An arginine juts from a helix at one end of the binding site on this target, an HSR1-related GTP-binding protein from Mahella, beside a stretch of mostly hydrophobic surface. The starting design, an 82-residue minibinder, laid two helices across this site. All structures and outcomes here reflect a computational model's view of the interface, and none was measured at the bench.

Target sequence: MVMKTCVLIGKPNVGKTLLLLNLAKFLGNKTIKLHFINADGNSMAKVYDIEVAKHYLCNRQPFSTMGIQWARINVGRQYIELVDTTGLTNDMPEAIDLRSAMAQTIIFIKNASILLHVVDASALSSQTLPIDDIDTVLSDTFGRNDNYLMLVNKIDMMDRTDGLSNKVTQAFNVSDDKIIYVSALNKTGFNGIINRINE

Starting design: MSLSEIIKEEFEEASEAIRELYDDFREQGRTTSKAALKILAKQLFGSYLRDDEVSDELKEEIKEEFKDILEEFEEEEEEEEE

Folding the sequences together gives this model.
């Protein structure tokens, strides 16, 4: 059987790494084997306690340029590969040597079984998004694909969620059936992700 | 394999992936925006052109490929605006 590859994309700091780790924990794992693809194309793997990985990988500035990291996770009767890509942005940070991470991100997007576009709910406001906003560009390009899902993350950080669905569908022009509202921190909405992967 | 050859193969695979995404979208229909593919291409090629480990010879090849891809996307965009 061909293994499903679920690729997380989105801006930096939208919670992709925490989502990967907490989804694995939600599915019953205490440890996780993370694979890293470094700048010269070699891969390495390391086993972490998930809580330790969260502390190391989520609470530091992750622009240490490890590139792509992924894990094989058991979801029901199948394994999936969950891929955490480098953040996409119009602004290049002072971080150097993003060459390999960008190339690998593009290759994973091309080959994805499921494309999981993570968007930060707390960054959505009544303000108009720029025309070249990366999340808008990603949703315009990929949002009609059958394999696309938008994960609106960080709903736990919002004081109000009134009208959030209208803001999201208006901002990104993506149908409601492709959107899941989640908290990577609290694991809200994770059953929705699992149901879509199992389809 | 030398570092230079690794860098070149990595770039070529990523550039081909952009072209294949474009082709896949065309086979599925013509309504898909190509804006993300333009941004991904600009970010990919820019990251290689700024990298000191990329040889000047390879940078010239990358610039030519960048020009070719962007011209192809713009020609198709004009045809679709009808």
């Amino acid at each position: 059987m061909v293994m499903k590859t679920c690729v997380l994309i989105g801006k930096p700091n939208v919670g992709k790494t925490l989502l990967l780790l907490n989804l694995a924990k939600f599915l019953g794992n205490k440890t996780i084997k993370l694979h890293f693809i470094n700048a010269d194309g070699n891969s390495m793997a390391k086993v972490y306690d998930i809580e330790v990985a969260k502390h190391y990988l989520c609470n530091r500035q992750p622009f240490s340029t490890m590139g792509i990291q992924w894990a094989r996770i058991n979801v029901g009767r199948q394994y999936i590969e969950l891929v955490d890509t480098t953040g996409l942005t119009n602004d290049m940070p002072e971080a150097i040597d993003l060459r390999s991470a960008m190339a690998q991100t593009i290759i994973f997007i091309k080959n994805a079984s499921i494309l999981l576009h993570v968007v930060d709910a707390s960054a959505l406001s009544s303000q108009t998004l720029p025309i070249d906003d990366i999340d808008t560009v990603l949703s315009d390009t990929f949002g009609r694909n059958d394999n696309y899902l938008m994960l609106v993350n960080k709903i736990d950080m919002m004081d109000r969620t009134d009208g959030l669905s209208n803001k999201v569908t208006q901002a990104f022009n993506v149908s409601d059936d492709k959107i899941i509202y989640v908290s990577a921190l609290n694991k809200t909405g994770f059953n929705g992700i699992i149901n879509r992967i199992n389809e | 394999m030398s570092l230079s050859e690794i860098i070149k193969e990595e770039f070529e695979e990523a550039s081909e992936a952009i072209r294949e995404l474009y082709d896949d979208f065309r086979e599925q229909g013509r309504t898909t925006s190509k804006a993300a593919l333009k941004i991904l291409a600009k970010q990919l090629f820019g990251s290689y052109l700024r990298d000191d480990e990329v040889s000047d010879e390879l940078k010239e090849e990358i610039k030519e490929e960048f020009k070719d891809i962007l011209e192809e996307f713009e020609e198709e965009e004009e045809e679709e605006e009808e």

Each design was built on and compared with the reference, the best design up to that point. Mutations always refer to the binder.

The first design carried S33K. Ser33, in the second helix, touched target Asp140 and hydrogen-bonded through its backbone to target Thr141. The predicted outcome for engagement of the target was no change. Lysine kept the backbone bond but lost the Asp140 contact, while binder Arg30 gained a bond to the Thr141 backbone. The new positive charge found no partner, and Ser33 was kept.

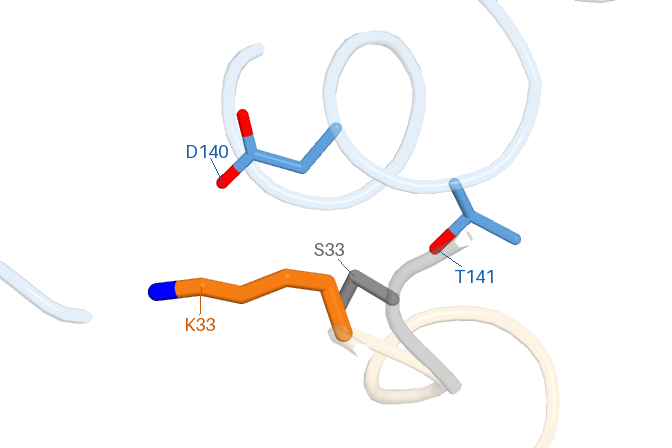
S33K near target Asp140 and Thr141, with the old side chain gray, the new one orange and target residues blue. Only one of the repeated predictions is pictured each time, with dashes for its possible hydrogen bonds; the text goes by what most predictions agree on, which may be fewer bonds.

Q43M replaced a second-helix glutamine that hydrogen-bonded to the backbone of target Thr89 and rested against target Met102. The variant's predicted engagement likely intensified. Methionine gave up the hydrogen bond but nestled among target Leu88, Met102 and Ile134. Elsewhere, binder Arg30 gained a bond to the backbone of target Thr141, and binder Ser33 lost its backbone bond to that residue. A long, flexible side chain able to reach these hydrophobic groups probably explained the gain. Q43M became the reference.

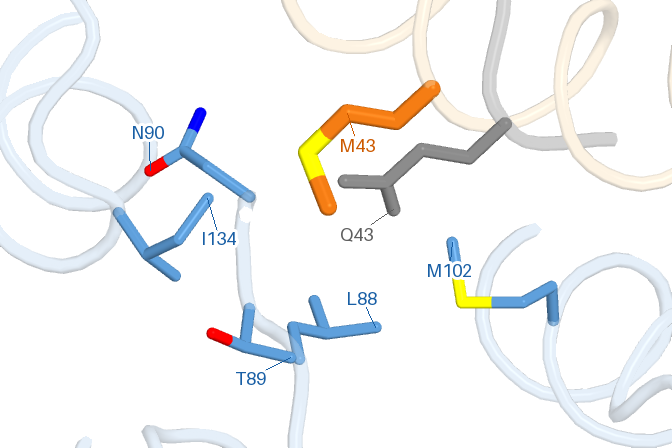
Q43M among target Leu88, Thr89, Asn90, Met102 and Ile134.

R50Y changed a second-helix arginine that only grazed target Met92. According to the structural model, it decreased binding. Tyrosine lay more fully against Met92, so the contacts did not explain the loss. Arg50 stayed.

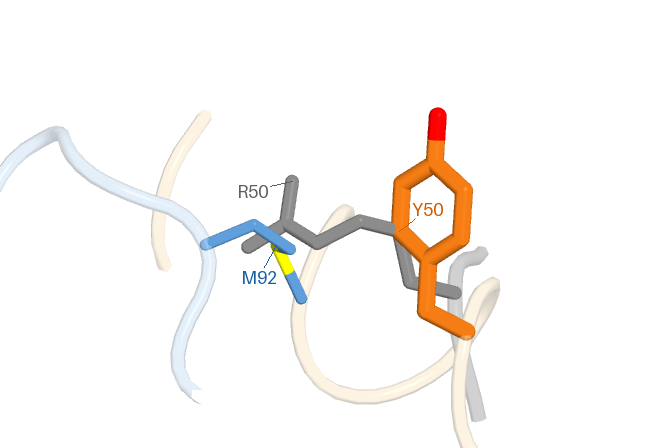
R50Y beside target Met92.

I7L altered a first-helix isoleucine lying against target Arg99, the arginine at the end of the site. The computed outcome was a loss. Leucine still touched Arg99, but binder Glu10 lost its salt bridge to it, and binder Leu44 and Tyr48 lost contact with target Met102 and Ala103, respectively. Moving the side chain's branch point may have unsettled the neighboring packing. Ile7 was retained.

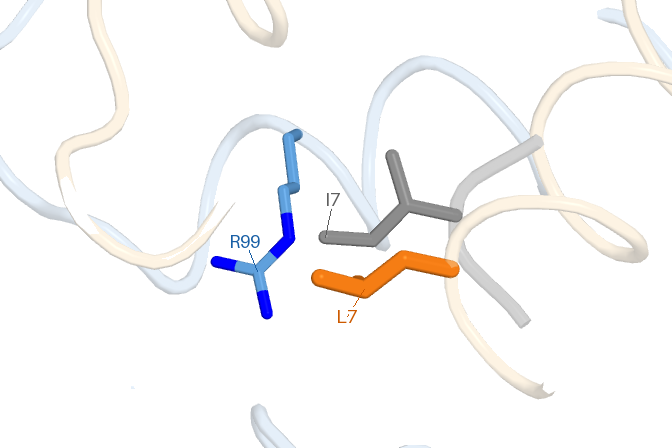
I7L beside target Arg99.

E13F put an aromatic ring in place of a first-helix glutamate that leaned on target Ile107. Modelled engagement likely remained steady. Phenylalanine touched the same isoleucine and nothing more, suggesting that extra hydrophobic bulk had little to bury here. The reference was unchanged.

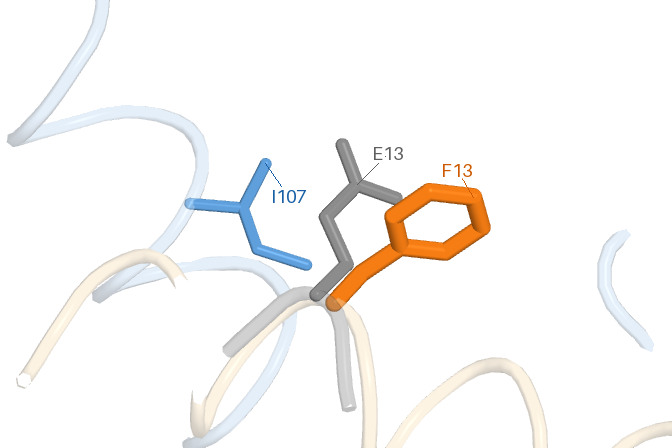
E13F beside target Ile107.

E20R reversed the charge of a first-helix glutamate that lay along target Lys110 and formed a salt bridge with it. In the model, binding was essentially unaffected. Arginine kept the contact without the salt bridge. That ion pair apparently contributed little, as is common where water competes for the charges. Glu20 was kept.

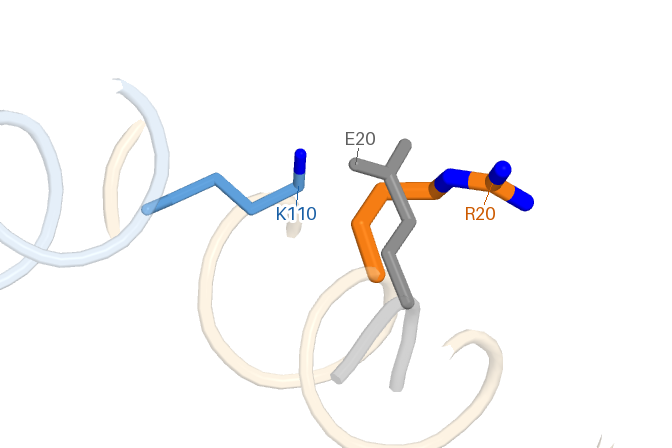
E20R beside target Lys110.

S33H+L37S+I39F+M43S changed the second helix. In the reference, Ser33 bonded to the backbone of target Asp140 and Thr141, Leu37 touched Thr141, Ile39 met target Asp132 and Val137, and Met43 sat among target Leu88, Met102 and Ile134. The predicted outcome was a large loss. His33 and Ser37 made no stable contact, Phe39 shifted to Ile134, and Ser43 reached only Met102. Binder Glu10 also left target Ala103. Shortening two hydrophobic side chains plausibly hollowed out the interface, but no single mutation could be blamed, and the set was dropped.

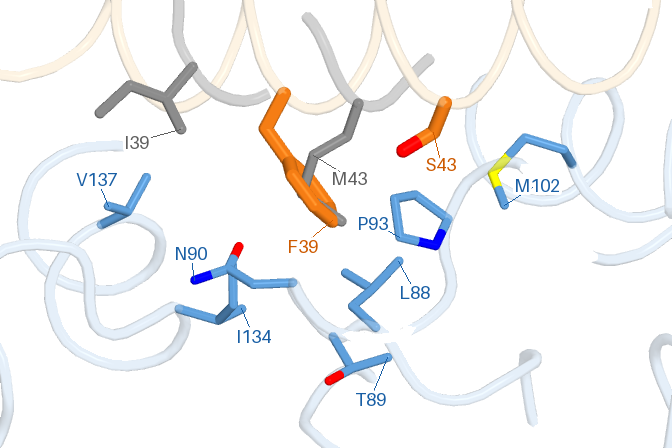
I39F and M43S near target Leu88, Thr89, Met102, Ile134 and Val137.

Next came F25A+R30L+L37N+Y48F. Phe25 covered target Thr141 and Phe142, while the loop residue Arg30 lay on target Arg144 and bonded to target Asn145 and the Thr141 backbone. Leu37 touched Thr141, and Tyr48 touched target Arg99 and Ala103. Predicted engagement likely faded sharply. Ala25 and Asn37 had no lasting contacts, Leu30 kept only Arg144, and Phe48 matched the tyrosine's contacts. The combined loss of packing and hydrogen bonds around Thr141 was the likeliest cause. None of these mutations was carried forward.

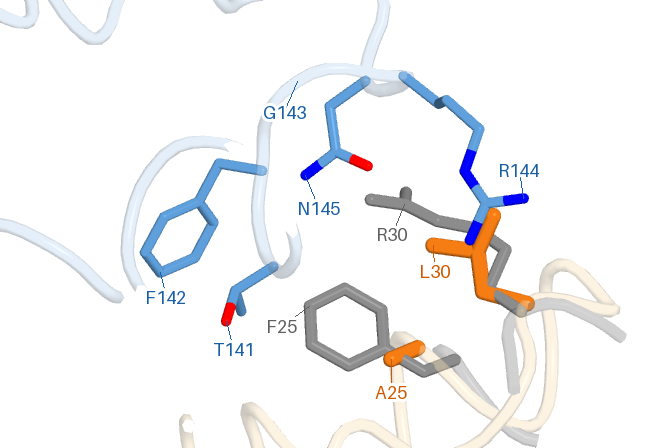
R30L and F25A near target Thr141, Phe142, Arg144 and Asn145.

F25Q, on its own, replaced the first-helix ring that covered target Thr141 and Phe142. The model indicated about the same binding. Glutamine hydrogen-bonded to the Thr141 backbone and to target Asn145, and binder Ser33 regained its backbone bond to Thr141. Meanwhile, binder Arg30 lost its bond to Thr141 and binder Glu20 its salt bridge with target Lys110. The new polar contacts seemed to offset these losses and the missing ring. Phe25 remained.

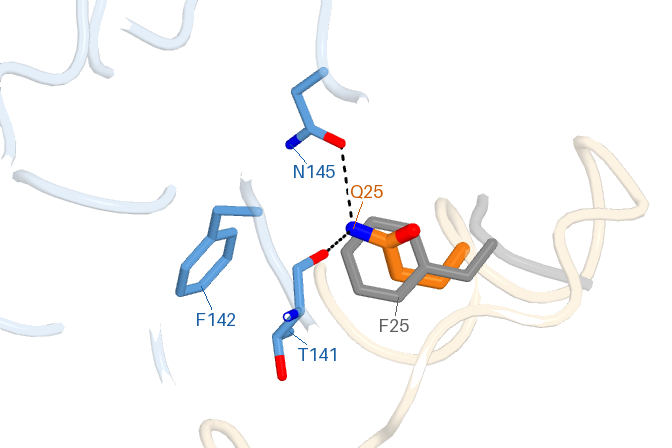
F25Q near target Thr141, Phe142 and Asn145.

L44H changed a second-helix leucine seated against target Met102, Ala103 and Ile106. The computed outcome for engagement was a loss. Histidine retained only Ile106. A flat, polar ring probably fitted poorly on this nonpolar patch, which offered little to satisfy its nitrogens. Leu44 was kept.

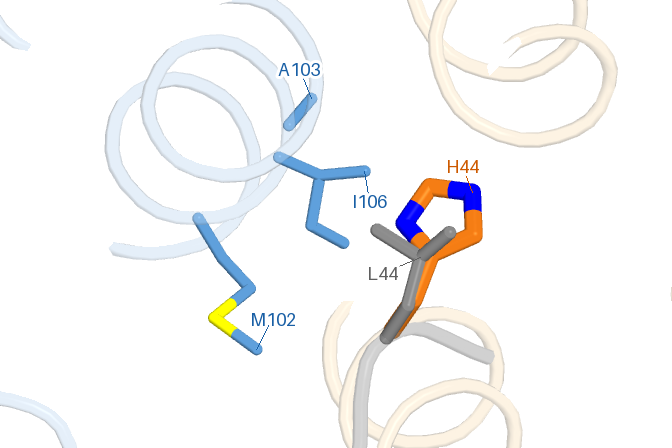
L44H against target Met102, Ala103 and Ile106.

T32Q lengthened a residue at the start of the second helix that touched target Asp140. Predicted engagement likely strengthened. Glutamine hydrogen-bonded to target Asn173, and binder Leu40 gained contact with target Val137. The longer reach of the amide may have helped this end of the helix settle onto the target. The design, now carrying Q43M+T32Q, became the reference.

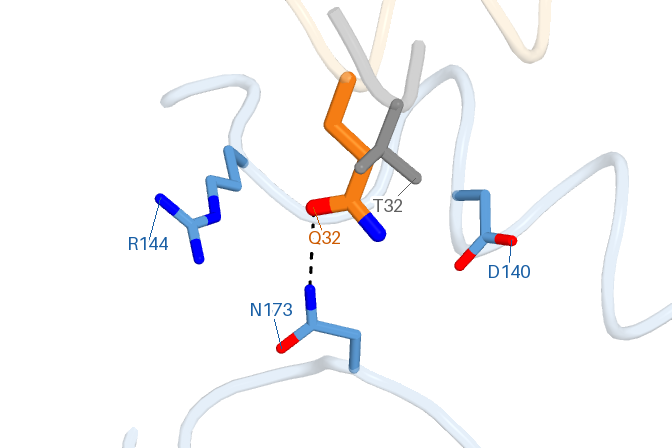
T32Q near target Asp140, Arg144 and Asn173.

M43R+S47A+D51S+D52P spanned the end of the second helix and the following loop. Met43 was then touching target Ile134 and Val137, and Ser47 touched target Leu98 and Arg99. Asp51 formed a salt bridge with Arg99 but sat close to the like-charged target Asp97, and Asp52 had no stable contact. According to the structural model, the combination increased binding.

Arg43 kept Ile134 and bonded to the backbone of target Thr89 and Asp132. Ala47 met Arg99 and target Met102, Ser51 hydrogen-bonded to Asp97, and Pro52 just brushed it. Binder Gln32 and Ser33 gained contacts with target Asp140, while binder Glu53 lost its salt bridge to Arg99. Relief of charge repulsion and arginine's mix of packing and hydrogen bonding were both plausible reasons, though neither was isolated. The whole set entered the reference.

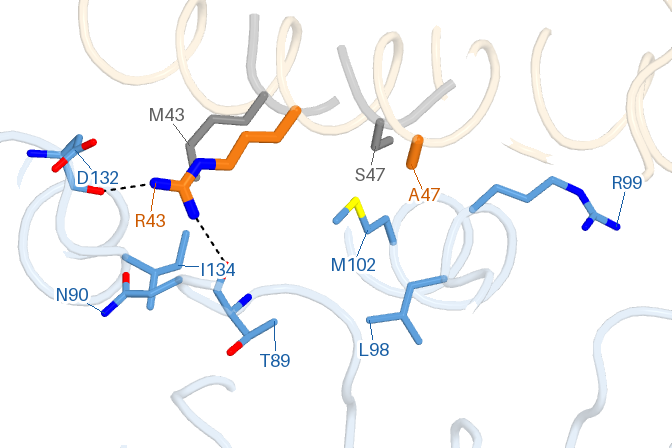
M43R and S47A near target Thr89, Leu98, Arg99, Met102, Asp132 and Ile134.

S51E put an acid back in the loop, replacing the serine that bonded to target Asp97. The predicted outcome was a loss. Glutamate formed a salt bridge with target Arg99, but the Asp97 bond disappeared and binder Ala47 left target Met102. As the earlier aspartate had hinted, a negative charge near Asp97 seemed to cost more than pairing with Arg99 repaid. Ser51 stayed.

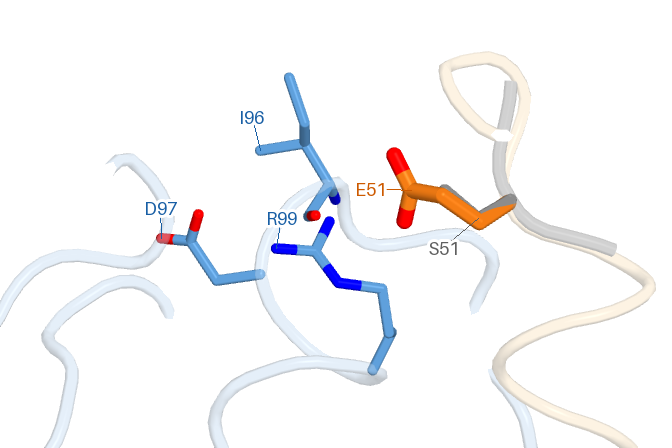
S51E near target Ile96, Asp97 and Arg99.

P52K exchanged the loop proline that brushed target Asp97. Modelled engagement likely held steady. Lysine also only skimmed Asp97, with no salt bridge, and binder Arg50 picked up contact with target Met92. The position appeared too peripheral for the charge to matter, and Pro52 was retained.

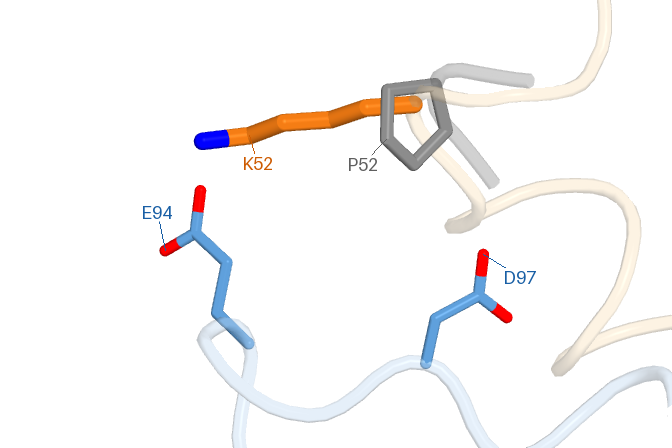
P52K near target Glu94 and Asp97.

E10N+F25W+L40I+S51Y involved both helices and the loop after them. Glu10 bonded to target Ser100 and Gln104 and touched target Ala103, Phe25 covered target Thr141 and Phe142, and Ser51 bonded to target Asp97. Leu40 sat among target Val137, Leu138, Thr141 and Phe142. In the model, binding decreased greatly. The binder could no longer be placed on the target with any confidence, so no new contacts could be read. Disturbing several anchors at once may have been responsible, but the individual effects were unknown. The design was discarded.

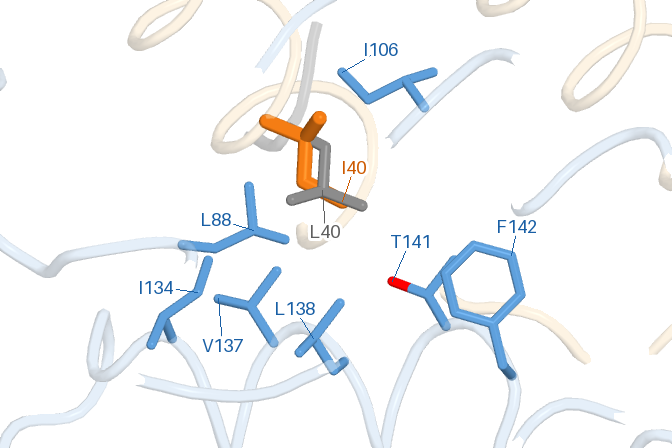
L40I among target Leu88, Ile106, Val137, Leu138, Thr141 and Phe142.

Y48F, now alone, removed the hydroxyl from the second-helix ring lying against target Arg99 and Ala103. The computed outcome was no change. Phenylalanine preserved both contacts, so the hydroxyl seemed dispensable and the mutation an unlikely cause of the earlier loss with F25A+R30L+L37N+Y48F. Tyr48 was kept.

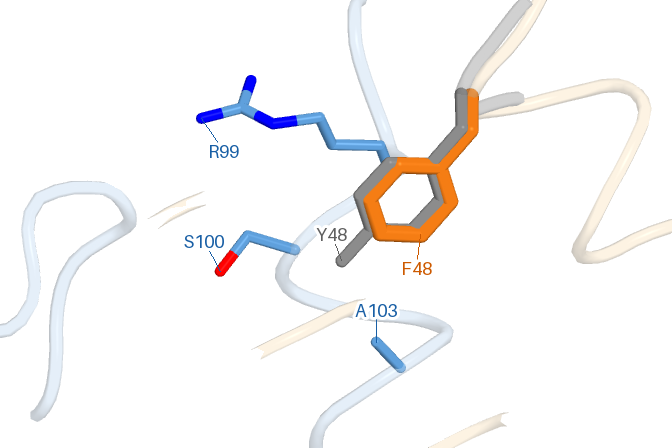
Y48F near target Arg99, Ser100 and Ala103.

E13S shortened the glutamate leaning on target Ile107. Predicted engagement likely stayed level. Serine still touched Ile107. With acidic, aromatic and small polar side chains faring alike, the position appeared permissive. Glu13 remained.

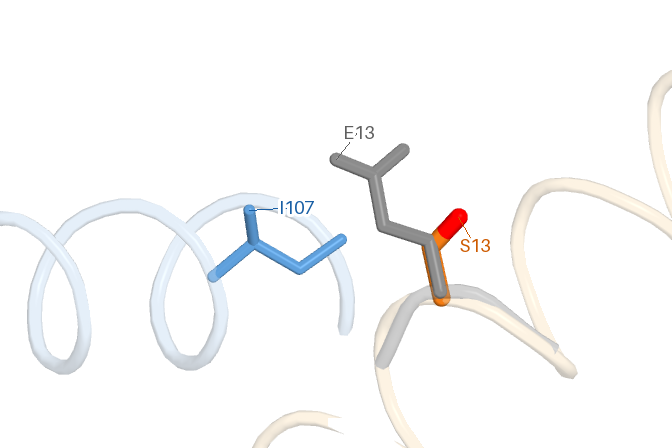
E13S beside target Ile107.

I39L swapped the second-helix isoleucine resting on target Val137 for its isomer. The model left binding about where it was. Leucine made the same contact, suggesting that either aliphatic shape would serve. The reference did not change.

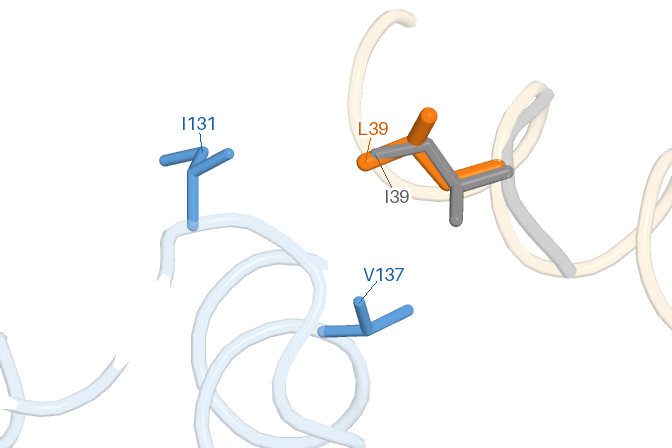
I39L near target Ile131 and Val137.

The best design overall came from the M43R+S47A+D51S+D52P step and differed from the start by T32Q+Q43R+S47A+D51S+D52P. Its predicted engagement was far better than the starting design's, and its interface was modelled with confidence. In this complex, binder Gln32 hydrogen-bonded to target Asp140 instead of Asn173.

Final design: MSLSEIIKEEFEEASEAIRELYDDFREQGRTQSKAALKILAKRLFGAYLRSPEVSDELKEEIKEEFKDILEEFEEEEEEEEE

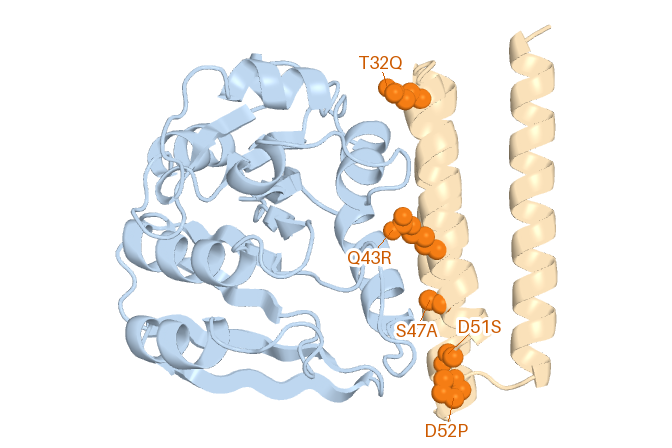
The final complex, with the target pale blue, the binder pale orange and the side chains that differ from the start as orange spheres.

The predictions favored a hydrophobic center on the binder: Leu44 against target Met102, Ala103 and Ile106, flanked by Ile7 and an aromatic ring at 48 against target Arg99. Leu40 and Leu37 covered the region around target Thr141, although neither was tested alone. Binder position 43 did best with a long side chain reaching target Ile134, either methionine or, within a combination, arginine that also bonded to the target backbone.

Around that center, the predictions favored well-placed hydrogen bonds: glutamine at binder position 32 near target Asp140 and Asn173, and serine at 51 facing target Asp97. Binder Glu10, Arg30 and Ser33 supplied further bonds in the best design. Positions 13, 20, 25, 33, 39 and 52 tolerated the single mutations tried without predicted gain. The choices to avoid, by these predictions, were an acid at 51 even with a salt bridge on offer, histidine at 44, leucine at 7, tyrosine at 50, and combinations that stripped contacts from around target Thr141.